The starting design was a 63-residue minibinder that laid two helices against a cupin domain-containing protein. All structures and outcomes described here were computed by structure prediction, and none was measured.

Target sequence: MNKPDRIAYLVDKLGMLPHPEGGFYAETFRHEINIQTDSGERNLSTVIYFLLTSENVSKFHRIKSDEHWFWHEGSPLNVHLLNARGHQILRLGPVDNQDCQPQQLVPAKTIFGSSVEESDSYALVSCVVAPGFDFRDFELFSEDELLQEFPNESEIIRRLT

Starting binder sequence: HHHHNLSPEVRQMIREMIEEVKEMIHDANEMIVKTTDEDEKEVLSDLIRMLEDLFFELRDMLQ

On binder helix 1, K22 and I25 rested against target F135, with K22 also reaching R136. H26 hydrogen bonded to target D134 and R136, N29 to target R30, and E30 to target N34, while V33 lay against target R30 and E32. On helix 2, R49 met target L17, E52 hydrogen bonded to target Y25, and R59 to the backbone of target L140. Binder F55 and F56 both contacted target F135 and F138, and F56 extended to H19, P20, E21 and L140.

With E23L and R59F, the binder was predicted to hold the target far less firmly. E23 had only grazed target R136, whereas R59 had made a hydrogen bond to the backbone of target L140 that a phenylalanine side chain cannot form. The mutant could not be placed reliably, so the loss could not be assigned to either substitution. Both were discarded.

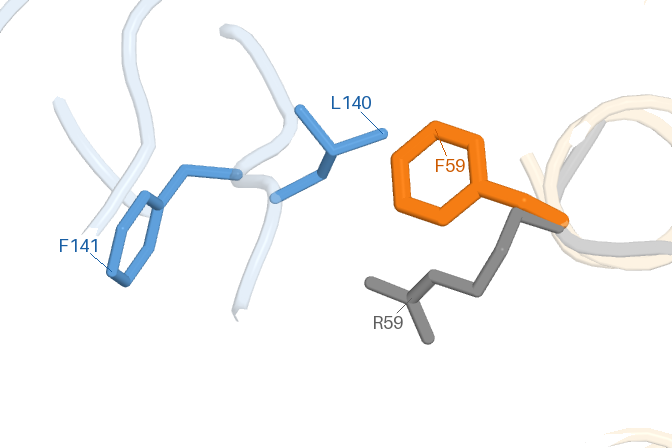
R59F laid onto the earlier pose, with the old side chain in gray, the new one in orange, and target L140 and F141 in blue. These views use one predicted model apiece and draw its polar contacts as dashes; the discussion ignores those that don't recur across predictions.

When I32N was applied to helix 1, predicted binding went up. Neither side chain made a lasting contact with the target, although nearby binder E30 gained a hydrogen bond to target N43. The benefit was therefore probably indirect. This mutant became the best design so far.

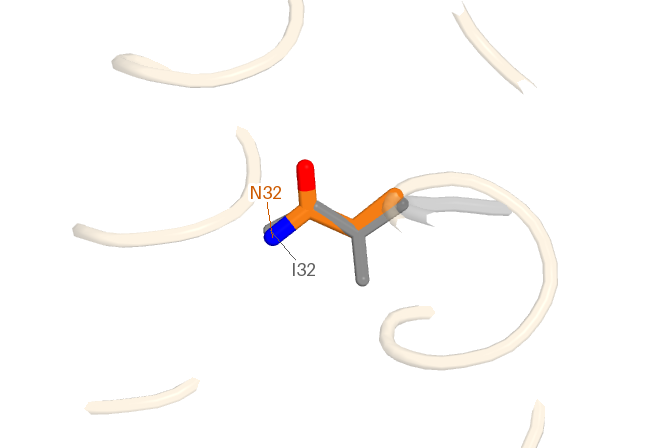
I32N, with no target residue close enough to be drawn.

Relative to the best design so far, I25L with E30Q made a better predicted binder. Leucine kept the hydrophobic contact with target F135, and glutamine kept the hydrogen bonds to target N34 and N43 while removing a negative charge. Binder H26 also regained its hydrogen bond to target D134. The two helix 1 substitutions were not tested separately, and both were carried forward.

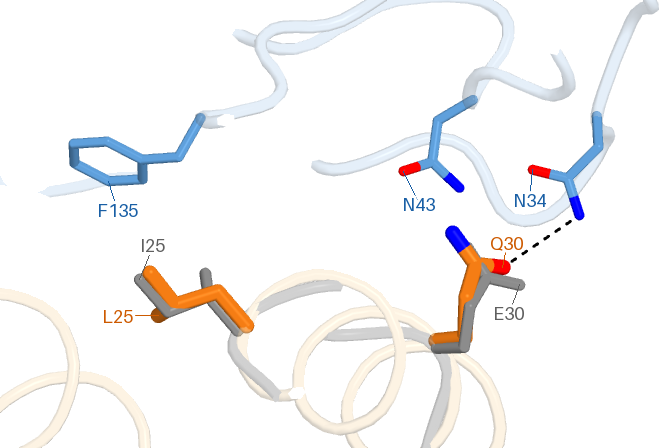
E30Q and I25L beside target N34, N43 and F135.

The helix 2 substitution F56M weakened modelled binding and was not kept. The ring had lain between target H19, P20 and E21 and the hydrophobic group of F135, F138 and L140, but methionine found no stable contact. The pose shifted, and although binder E52 settled against target Y25, H26 lost its hold on target R136. A flexible chain seemed a poor replacement for a broad, rigid ring.

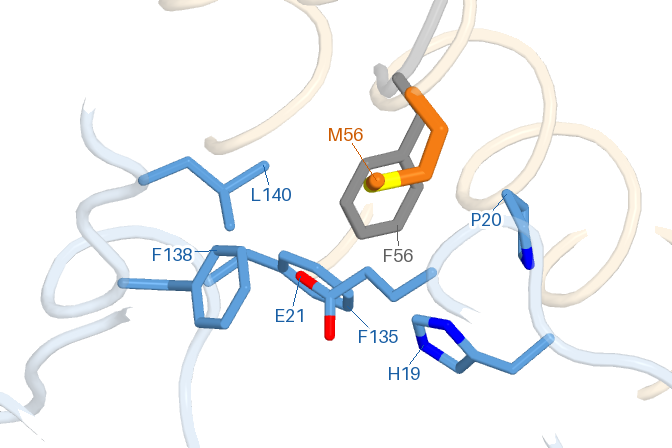
F56M among target H19, P20, E21, F135, F138 and L140.

With Q30L, the binder held the target less firmly in the prediction. The glutamine amide had hydrogen bonded to target N34 and N43, which the nonpolar leucine only brushed. A new salt bridge between binder E23 and target R136 apparently did not make up for this, and Q30 was retained.

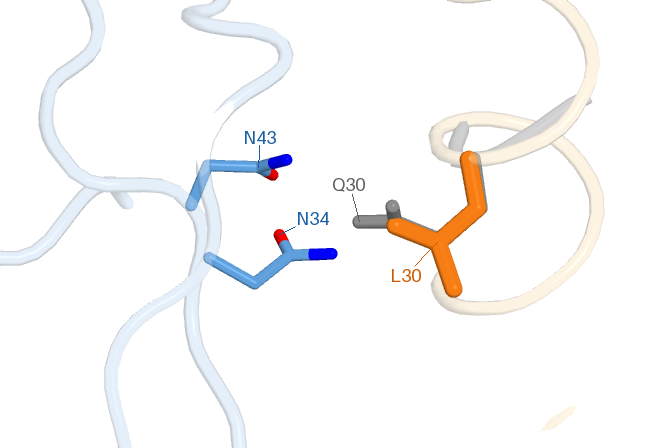
Q30L beside target N34 and N43.

When K22D was introduced into helix 1, computed binding fell sharply, and no dependable pose emerged. Lysine had lain along target F135 and R136. Aspartate is much shorter and would bring a negative charge near target D134, either of which may have contributed. K22 stayed.

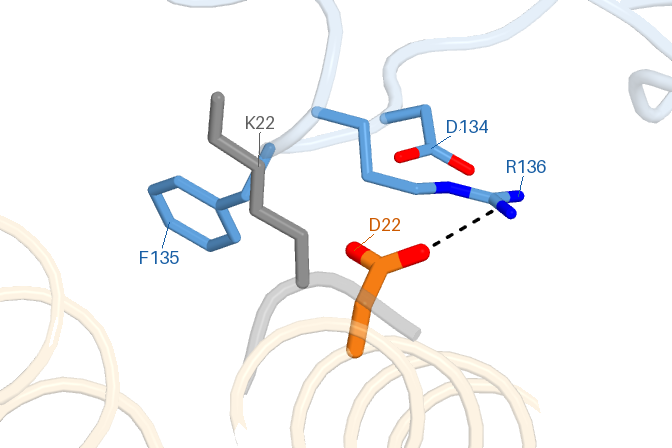
K22D near target D134, F135 and R136.

Compared with the best design so far, E23K with L25V gave a far poorer predicted binder. The mutant sat in a different pose, in which position 25 left target F135 for A84 and R85, and position 23 lost its slight contact with target R136. The shorter valine may have fitted F135 badly, or the lysine may have been repelled by R136. Neither was kept.

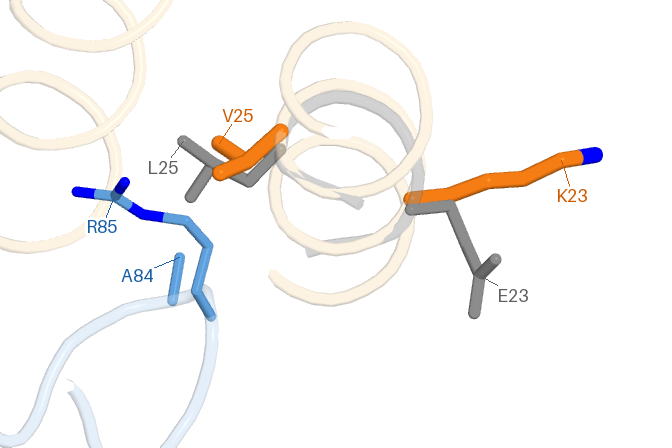
L25V and E23K with target A84 and R85, the old binder laid onto the new pose.

A substitution in each helix, V33Y and D53V, greatly weakened predicted binding. Locally both looked reasonable: tyrosine stayed against target R30 and E32 and hydrogen bonded to the E32 backbone, while valine closed onto target P20. Binder K22, E23 and F55 gained contacts as well. However, Q30 lost its hydrogen bonds to target N34 and N43, and N29 no longer packed against target R30. The bulky tyrosine may have displaced these neighbours, though it was not tested alone. The pair was rejected.

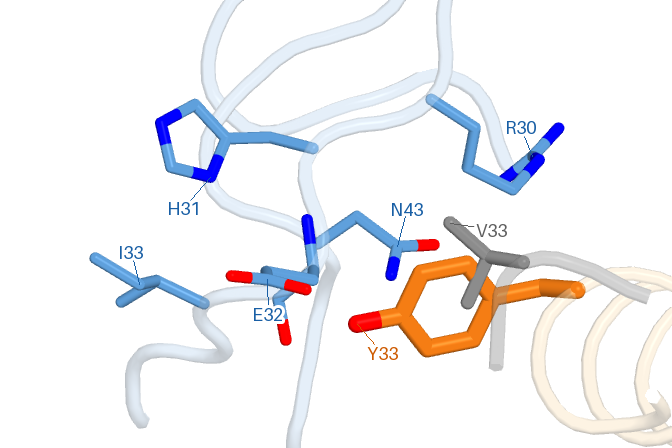
V33Y beside target R30, H31, E32, I33 and N43.

With R49K and F55N in helix 2, the binder was expected to hold the target much less firmly. R49 had contacted target L17, and F55 had sat against target F135 and F138. The mutant's placement was too uncertain for new contacts to be read, but a small polar amide seemed ill suited to those aromatic rings. Both substitutions were dropped.

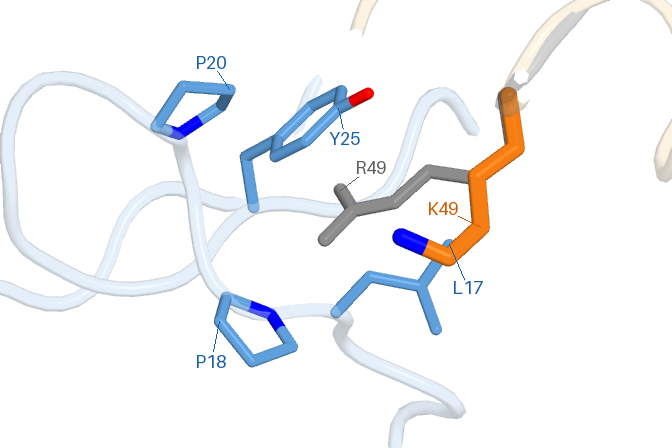
R49K laid onto the earlier pose, near target L17, P18, P20 and Y25.

When K22Y and Q30H were applied together, predicted binding dropped steeply. Rings replaced both the flexible lysine lying on target F135 and R136 and the glutamine bonded to target N34 and N43. Without a trustworthy pose, the contacts could not show which mattered, and the design was left as it was.

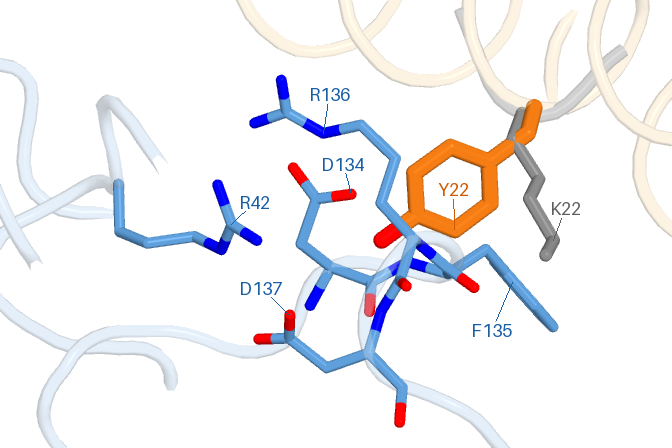
K22Y laid onto the earlier pose, near target R42, D134, F135, R136 and D137.

Relative to the best design so far, R49M made a roughly equivalent predicted binder and was not adopted. Methionine leaned on target L17 as arginine had, suggesting that this contact relied on the nonpolar stretch of the side chain and did not need its charge.

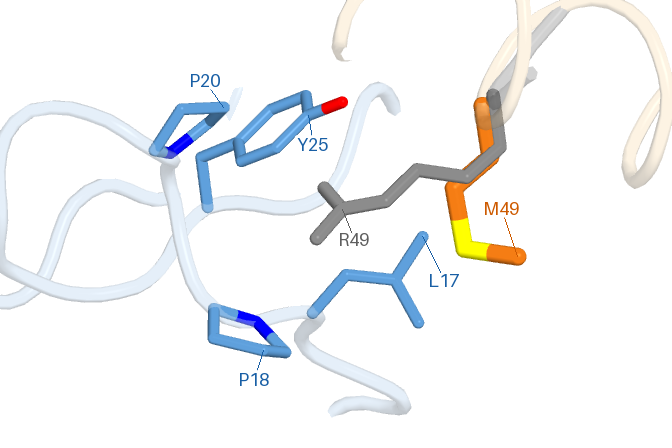
R49M beside target L17, P18, P20 and Y25.

The conservative substitution R49K, now on its own, left modelled binding about as it was. Lysine preserved the contact with target L17 and added a hydrogen bond to the backbone of target P18, to no clear benefit. It was not carried forward, but its tolerance pointed to F55N as the likely cause of the earlier pair's large loss.

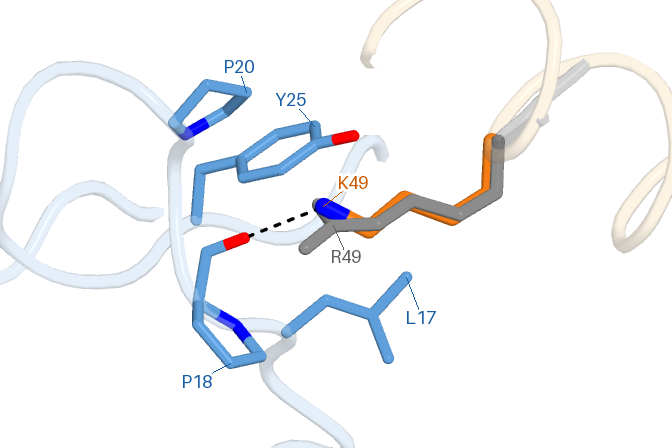
R49K beside target L17, P18, P20 and Y25.

With R49Y and R59A, the binder was predicted to hold the target more firmly. Tyrosine kept the contact with target L17, extended it to Y25 and hydrogen bonded to the P18 backbone. Alanine gave up most of the arginine's contact with target L140. The broader packing of Y49 was a plausible source of the gain, but neither substitution was isolated. Both entered the best design so far.

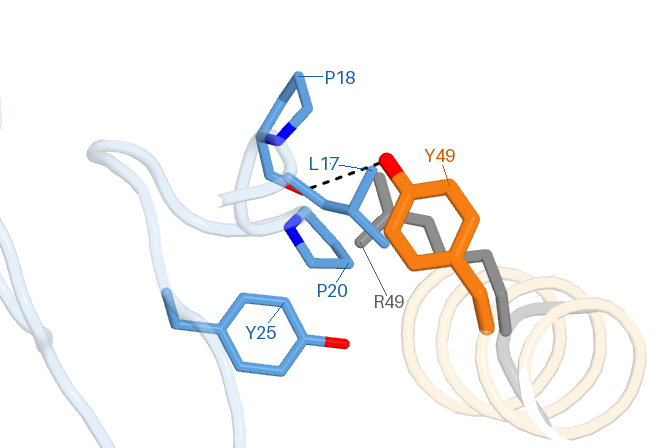
R49Y beside target L17, P18, P20 and Y25.

When D53V was applied alone to helix 2, computed binding rose. Aspartate had scarcely reached target P20, whereas valine sat against the proline ring, a nonpolar surface likely to suit it better. Binder E52 also gained packing against target Y25. The substitution was kept, and it cast further suspicion on V33Y in the earlier pair, although the background had since changed.

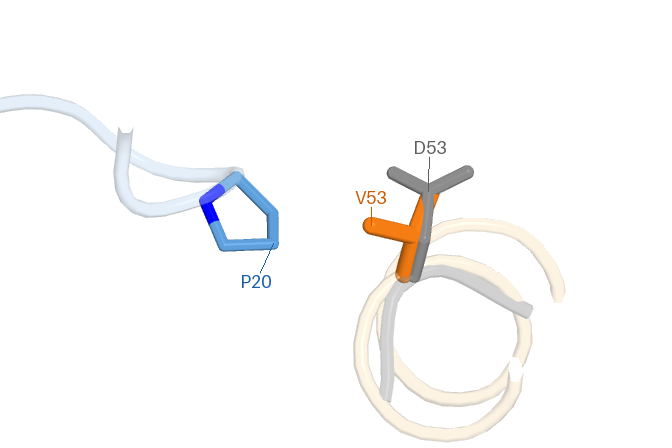
D53V beside target P20.

Against this updated design, F56M gave a poorer predicted binder, as it had before. Methionine now contacted target P20 and E21 but did not replace the ring's contacts with H19, F135, F138 and L140. Phenylalanine was retained, its advantage apparently lying in spanning both sides of the site.

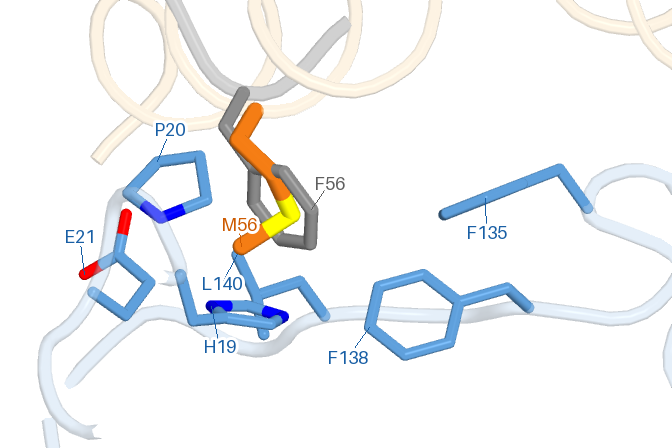
F56M with target H19, P20, E21, F135, F138 and L140.

The charge-preserving substitution K22R left predicted binding essentially unchanged and was not taken up. Arginine lay along target F135 and R136 and added hydrogen bonds to the backbone of F135 and F138, without evident reward. Alongside the aspartate and tyrosine mutants, this suggested a preference for a long, flexible, positively charged side chain.

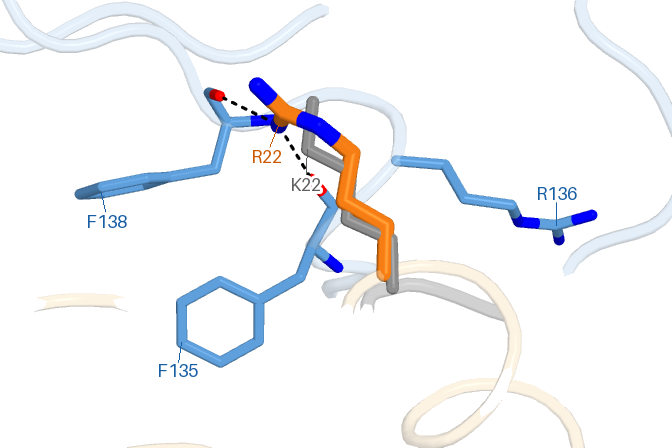
K22R beside target F135, R136 and F138.

With N32K, the modelled binder held the target about as firmly, and N32 remained. Neither residue engaged the target consistently. A polar side chain may suit this helix 1 position better than the original isoleucine, but the contacts did not show why.

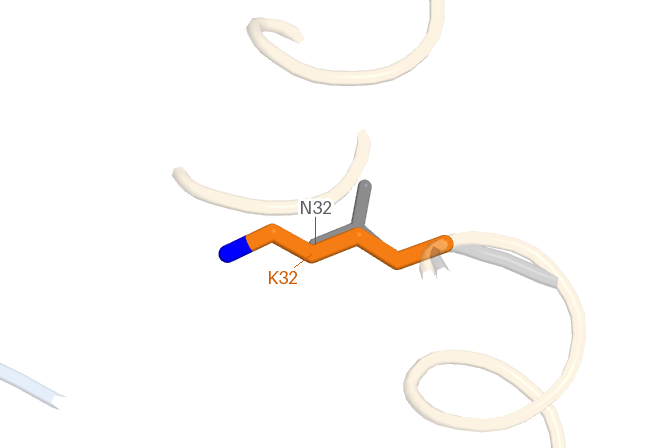
N32K, with no target residue near enough to be shown.

When V53I was introduced, predicted binding stayed about level. Although larger, isoleucine only skimmed target P20, and binder H26 lost its hydrogen bond to target D134. These changes carried no clear cost, but the extra bulk brought no advantage, and valine was kept.

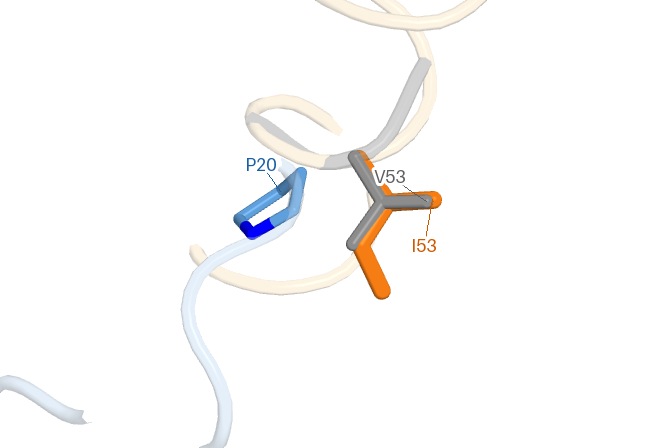
V53I beside target P20.

Relative to the best design so far, F55S made a poorer predicted binder and was rejected. The helix 2 phenylalanine had rested on target F135 and F138, whereas serine made only a glancing contact with F135. As with the mutant containing F55N, a small polar residue seemed unable to cover this aromatic surface.

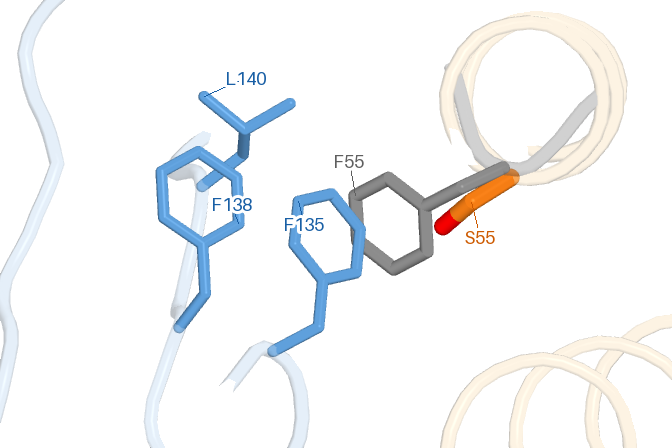
F55S beside target F135, F138 and L140.

The best design overall carried I25L, E30Q, I32N, R49Y, D53V and R59A. It was predicted to bind far better than the starting design, and its interface was modelled with confidence.

Final binder sequence: HHHHNLSPEVRQMIREMIEEVKEMLHDANQMNVKTTDEDEKEVLSDLIYMLEVLFFELADMLQ

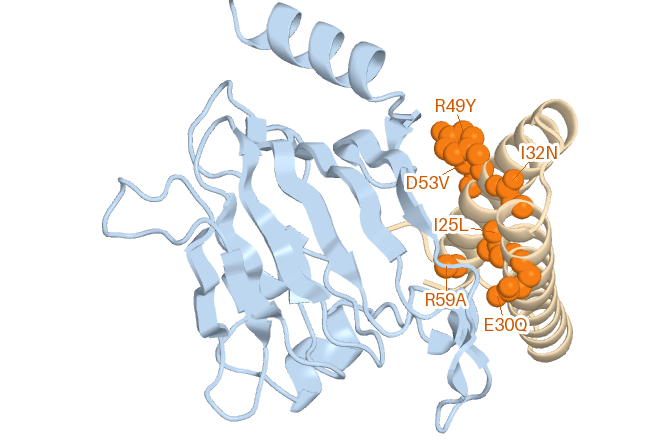
The final complex, with the target in pale blue, the binder in pale orange, and side chains that differ from the start as orange spheres.

Taken together, the predictions favored a binder that covered the target's hydrophobic patch of F135, F138 and L140, using phenylalanines at binder positions 55 and 56, leucine at 25, and lysine or arginine at 22. Beside that patch, they favored valine or isoleucine at 53, facing target P20. Position 49 tolerated several long side chains against target L17, and tyrosine, tested together with alanine at 59, did best. On the polar side, they favored glutamine at 30 for hydrogen bonding to target N34 and N43, and a polar residue at the non-contacting position 32. Binder H26, N29 and E52 supplied further hydrogen bonds but were never varied. The predictions argued against methionine at 56, small polar residues at 55, aspartate at 22 and leucine at 30. On the weaker evidence of paired substitutions, they also disfavored a bulky ring at 33 and the combinations E23L with R59F, E23K with L25V, and K22Y with Q30H.